The starting design was a 63-residue minibinder, with two helices lying against a largely β-stranded surface of YabP, a sporulation protein from Bacillota. Nothing here was measured: all structures and outcomes were computed.

Target sequence: MSVSGRSNLMQSNSSKHTINLIERKTLCVTAVDEVVSFDDTTVTLSVSDRFLNISGSELSVTKLSLQEGEIVITGDIDAVVYFEQAKRKSVLGRLKK

Starting binder: EEEEEEEKKARKKKLRKKLKELIKIFRELMRELKNGGASDEIKNEIRNEFDEQLDEVIKLLKQ

Predicted complex (target, then binder):
Amino acid sequence: MSVSGRSNLMQSNSSKHTINLIERKTLCVTAVDEVVSFDDTTVTLSVSDRFLNISGSELSVTKLSLQEGEIVITGDIDAVVYFEQAKRKSVLGRLKK
Amino acid sequence: EEEEEEEKKARKKKLRKKLKELIKIFRELMRELKNGGASDEIKNEIRNEFDEQLDEVIKLLKQ
């Protein structure tokens, strides 16, 4: 029986991405690299090599920590969807012609 | 009464706009720091400074 909290310090929670959706009213997201955009119907986050799109109504940010890479969104949440990030080289590829 | 409700809506709209602007400025600054090879310590200091401003705006939005 060990109650040592060495592995329970949870100091690197920013290295593991999670989402926690509670009652479709509160969404907690960790390991967020960047907040791309924010409106009352849509929030877009950058997580690793993906965008995370949150769609709903009356969306609001109730907590945001850039240092911890954490955001809490509240409102009526309808969808949470991961997308590939757009490649910036696609414009240069067009010029190849 | 009704004037207070209208003023509250306008205040929240301005605060949401300020929040978006702070996030935009942060993204641009971090891009420049990353391209310039800034240390993790400097980047964390910038995150902390923006977190303080973001916390204030979010606090006001909750009112």

From the binder's first helix, Leu19, Lys20, Ile23 and Arg27 met the target's stretch from Glu34 to Asp39, while Phe26 reached across to target Leu66. From the second helix, Arg47, Asp51, Leu54, Ile58 and Lys62 lined the target's stretch from Thr62 to Gln67. Each new design was compared with its parent, the best design up to that point.

## Design 1: positions 26 and 27

With phenylalanine 26 changed to serine and arginine 27 to alanine, predicted binding was far weaker. The model found no reliable placement for the binder. The small replacements probably gave up both the ring's contact with target Leu66 and the salt bridge to target Glu34, though their effects could not be separated.

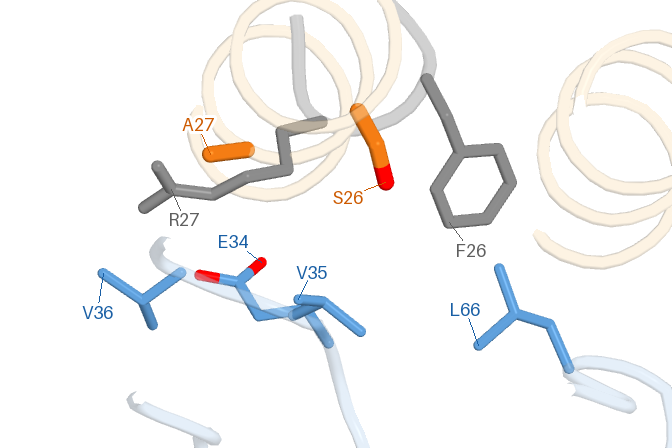
Phenylalanine 26 to serine and arginine 27 to alanine near target Glu34, Val36 and Leu66, with old side chains gray, new ones orange and target residues blue. The close-ups each come from a single predicted structure, whose polar contacts are dashed; only those that persist from model to model count as bonds in the text.

## Design 2: positions 20 and 51

Lysine 20 to glutamate, with aspartate 51 to serine, scored far below the parent. The pose became uncertain. Glutamate may have been repelled by target Asp39, and serine may have been too short to keep the aspartate's hydrogen bonds to target Ser65 and the backbone of Leu66 and Gln67.

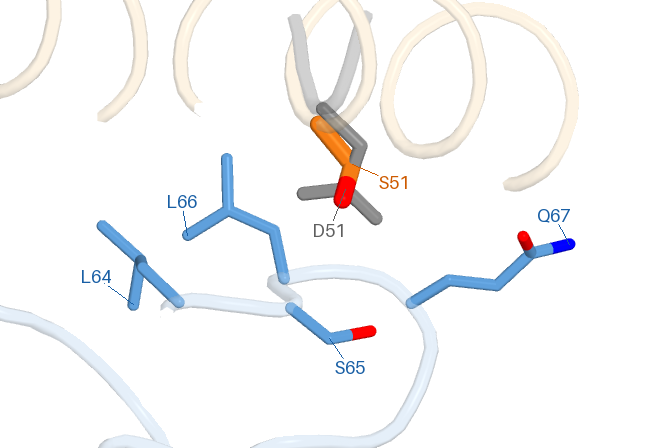
Aspartate 51 to serine, laid onto the parent's pose, near target Ser65, Leu66 and Gln67.

## Design 3: positions 27 and 54

Arginine 27 to phenylalanine and leucine 54 to tyrosine made the design much less likely to bind, by the model. Again no dependable pose emerged. Phenylalanine could not pair with the charge of target Glu34, and tyrosine may have crowded the space against target Leu64 and Leu66.

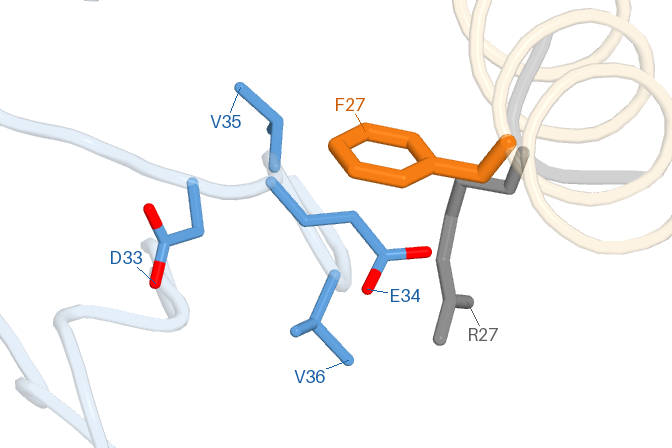
Arginine 27 to phenylalanine, laid onto the parent's pose, near target Glu34 and Val36.

## Design 4: positions 19 and 62

When leucine 19 went to phenylalanine and lysine 62 to glutamine, the modelled interaction got much stronger. Leucine had touched only Phe38 on the target, whereas the ring also reached Val61 and Leu64, plausibly filling a hydrophobic patch. Binder Gln62 kept the hydrogen bond to the backbone of target Thr62, and binder Arg16 gained one to that of target Leu59. Neither edit could be credited alone here, and both passed into the new parent.

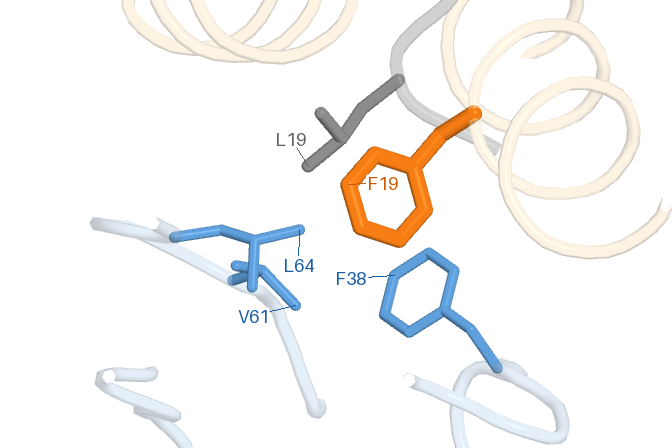
Leucine 19 to phenylalanine near target Phe38, Val61 and Leu64.

## Design 5: positions 21 and 27

Glutamate 21 to leucine, together with arginine 27 to leucine, scored far below the new parent. The binder could not be placed with confidence. Its Glu21 had made no lasting contact, so losing the salt bridge to target Glu34 was the likelier cause.

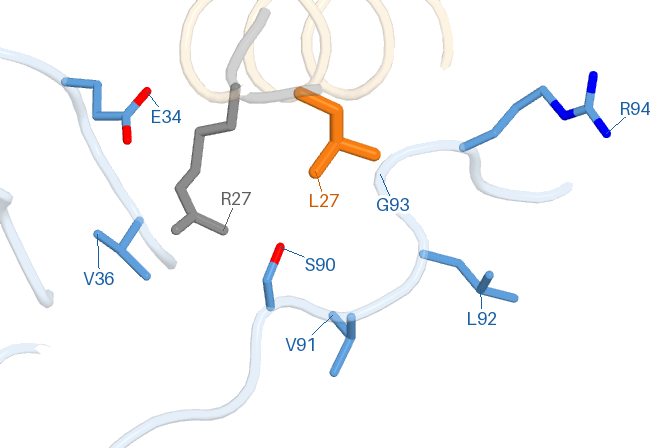
Arginine 27 to leucine, laid onto the parent's pose, near target Glu34 and Val36.

## Design 6: positions 47 and 50

After arginine 47 to lysine and phenylalanine 50 to histidine, predicted binding was much weaker. Lysine still lay against target Leu66 and Gln67, and histidine only grazed Leu66, as phenylalanine had. Binder Ile23 and Phe26 lost touch with target Ser37 and Glu34, respectively, but the contacts gave no clear reason for so large a drop.

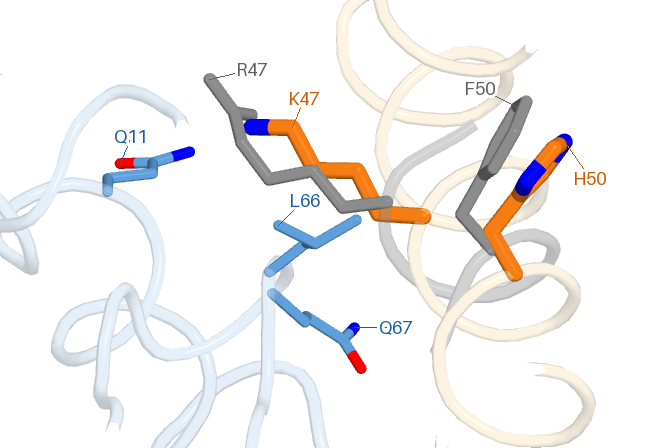
Arginine 47 to lysine and phenylalanine 50 to histidine near target Leu66 and Gln67.

## Design 7: positions 40 and 47

Changing the binder's aspartate 40 to leucine and arginine 47 to threonine weakened the modelled interaction. Position 40 stayed clear of the target, and threonine still met target Leu66 and Gln67. Arginine's long side chain may have covered that loop better, but neither edit was isolated.

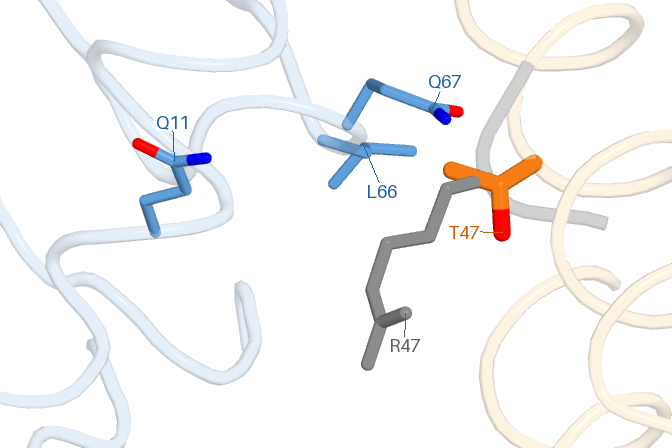
Arginine 47 to threonine near target Leu66 and Gln67.

## Design 8: position 16

Arginine 16 to isoleucine left the design less likely to bind, by the model. Arginine had rested on target Phe38, formed a salt bridge with target Asp40 and hydrogen-bonded to the backbone of target Leu59. Isoleucine merely brushed Phe38, suggesting that this site called for reach and a polar, positive tip.

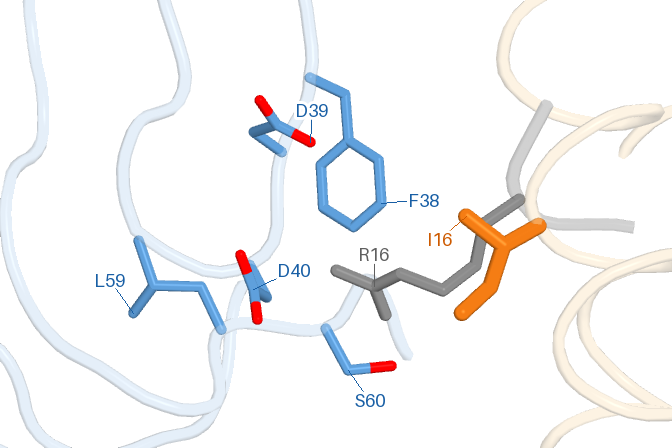
Arginine 16 to isoleucine near target Phe38, Asp40 and Leu59.

## Design 9: position 27

With arginine 27 to glutamine as the only edit, predicted binding was weaker. The pose shifted, and glutamine touched target Leu9 and Val35, hydrogen-bonding to the latter's backbone. This apparently did not make up for the salt bridge to target Glu34, which none of the replacements tried here could form.

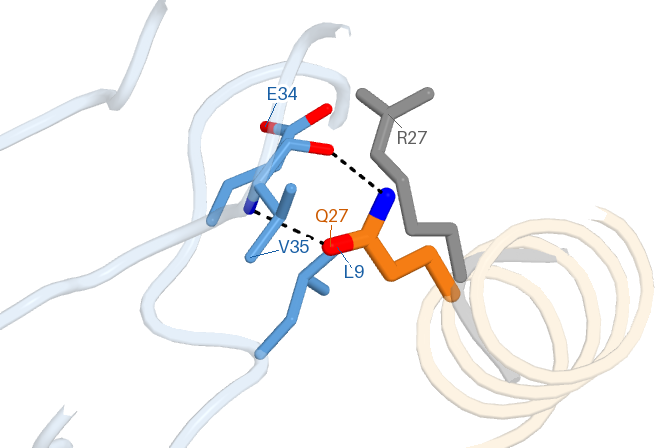
Arginine 27 to glutamine, with the parent laid onto the new pose, near target Leu9, Glu34 and Val35.

## Design 10: positions 17 and 24

Lysine 17 to isoleucine and lysine 24 to leucine put the design far below the parent's score. Neither position held a steady target contact before or after, so the interface did not explain the result. Removing two positive charges near the target's acidic residues was one possible cause.

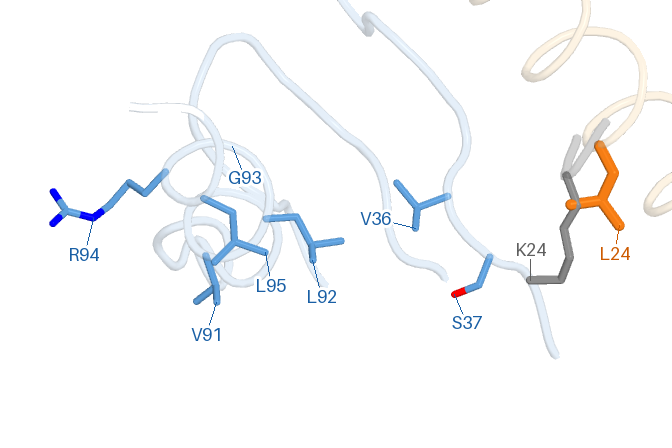
Lysine 24 to leucine, shown with target Val36, Ser37 and Val91 to Leu95.

## Design 11: position 19

The modelled interaction got weaker on changing phenylalanine 19 to isoleucine. The pose moved, and the smaller, branched side chain kept target Phe38 but lost Val61 and Leu64. Hydrophobic character alone seemed insufficient without the ring's breadth.

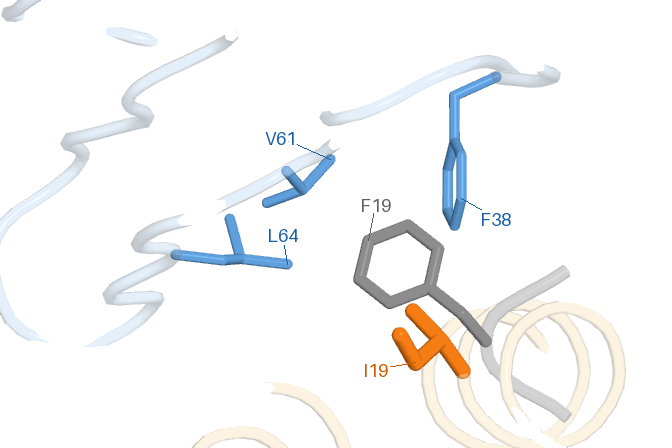
Phenylalanine 19 to isoleucine near target Phe38, Val61 and Leu64.

## Design 12: positions 31 and 54

Arginine 31 to methionine, paired with leucine 54 to isoleucine, gave far weaker predicted binding. Position 31 made no regular contact either way, and isoleucine still sat against target Leu64 and Leu66. The contacts left the drop unexplained, though isoleucine's different branching or the lost charge may have mattered.

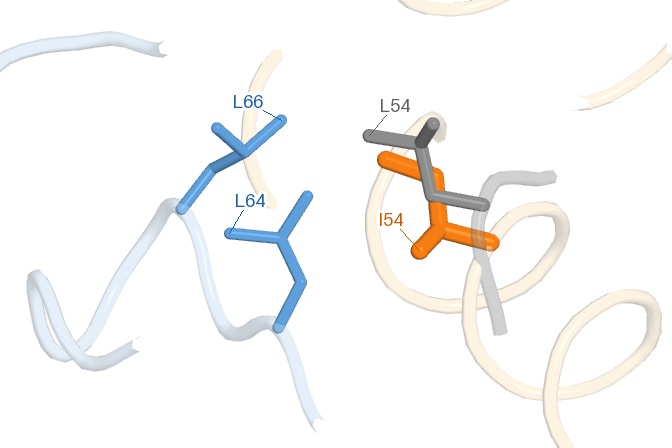
Leucine 54 to isoleucine near target Leu64 and Leu66.

## Design 13: position 20

Lysine 20 to methionine scored above the parent. Lysine had touched target Phe38 and formed a salt bridge with Asp39. In a shifted pose, methionine lay across target Val35, Ser37 and Phe38, and binder Leu61 also reached Phe38. The broader nonpolar contact seemingly outweighed the lost charge pair, and this design became the parent.

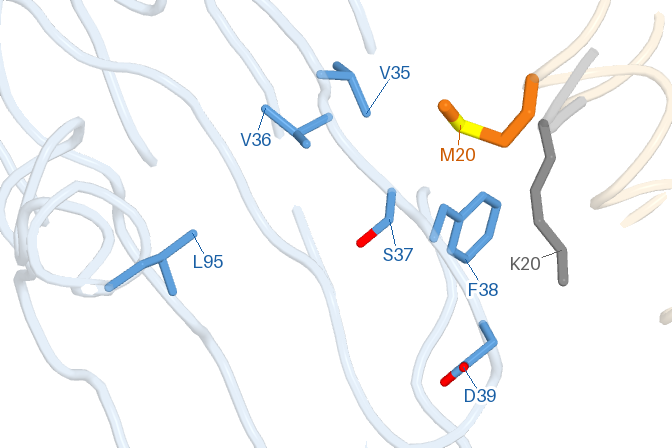
Lysine 20 to methionine near target Val35, Ser37, Phe38 and Asp39.

## Design 14: position 44

Asparagine 44 to serine left predicted binding about the same. The binder's backbone hydrogen bond to target Gln67 persisted, and serine added another to the same residue. Such a bond at the interface's edge may gain little over one to water. The edit was not kept.

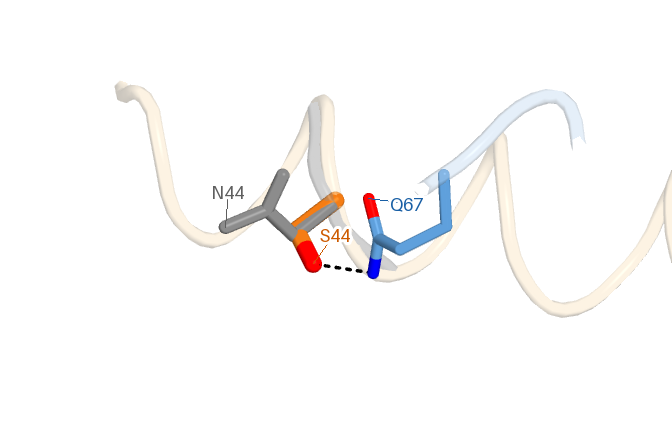
Asparagine 44 to serine near target Gln67.

## Design 15: position 19

Returning phenylalanine 19 to leucine made the design far less likely to bind, by the model. Leucine touched target Phe38 and Val61 but missed Leu64, and binder Arg16 and Met20 also lost contacts. This single reversal suggested that the ring had supplied much of the gain in design 4.

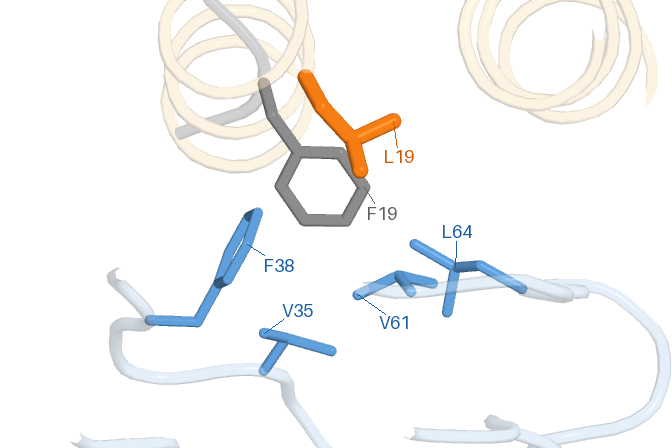
Phenylalanine 19 to leucine near target Phe38, Val61 and Leu64.

## Design 16: position 62

With glutamine 62 changed to tyrosine, the modelled interaction got much weaker. Tyrosine leaned on target Thr62 and hydrogen-bonded to target Thr74, but lost the bond to the Thr62 backbone. Both lysine and glutamine had made that bond, so a flexible donor probably suited this strand better than a rigid ring.

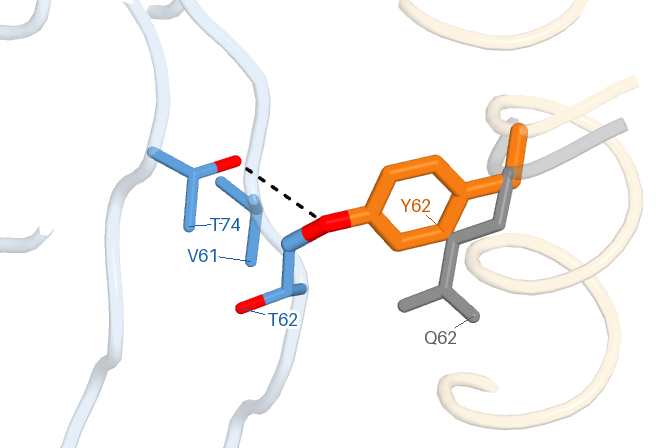
Glutamine 62 to tyrosine near target Thr62 and Thr74.

## Design 17: positions 48 and 53

Asparagine 48 to aspartate and glutamine 53 to arginine scored about level with the parent. Position 48 only skimmed target Gln67 in both designs, and position 53 remained off the interface, consistent with the lack of change. Neither edit was retained.

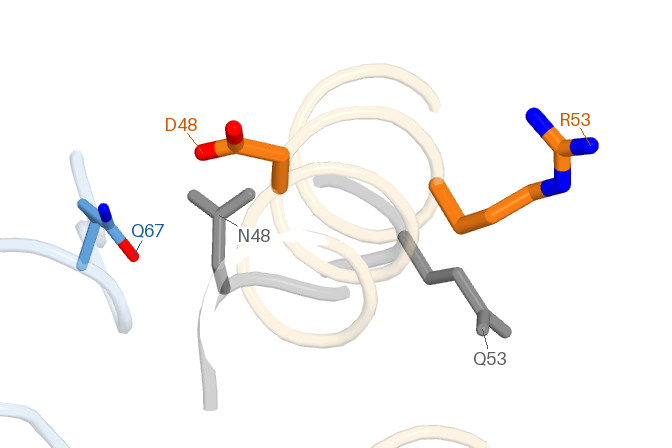
Asparagine 48 to aspartate and glutamine 53 to arginine, shown with target Gln67.

## What the predictions favored

Design 13 was the best overall, carrying leucine 19 to phenylalanine, lysine 20 to methionine and lysine 62 to glutamine. It scored far above the start, and its interface was predicted with confidence.

Final binder: EEEEEEEKKARKKKLRKKFMELIKIFRELMRELKNGGASDEIKNEIRNEFDEQLDEVIKLLQQ

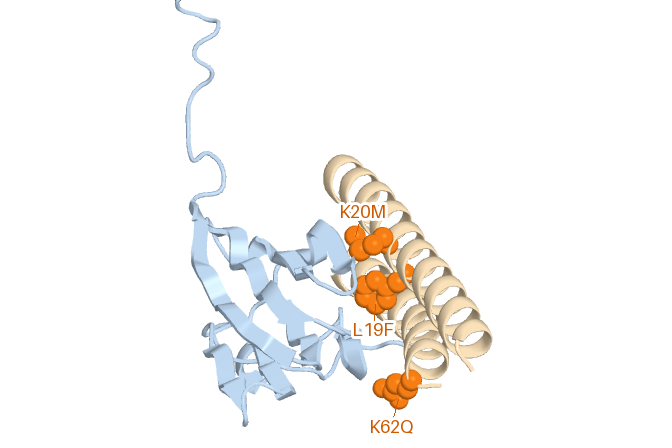
The final complex, with the target pale blue, the binder pale orange and side chains that differ from the start as orange spheres.

The predictions favored a nonpolar center: an aromatic ring at binder position 19 spanning target Phe38, Val61 and Leu64, and a flexible methionine at 20 across target Val35, Ser37 and Phe38. Binder Phe26, Leu54, Ile58 and Leu61 extended this packing, although none was tested alone.

Around that center, the model preferred long polar side chains on the binder: Arg27 paired with target Glu34, Arg16 beside target Asp39 and Asp40, and a flexible donor at 62 for the backbone of target Thr62. Binder Arg47 and Asp51 held the target's Leu66–Gln67 loop, though the evidence for them came only from paired edits.

The changes to avoid, by these predictions, were smaller aliphatic residues at binder position 19, loss of arginine at 16 or 27, and tyrosine at 62. Swapping charged residues for hydrophobic ones outside the interface also called for caution, since every design that did so scored below its parent.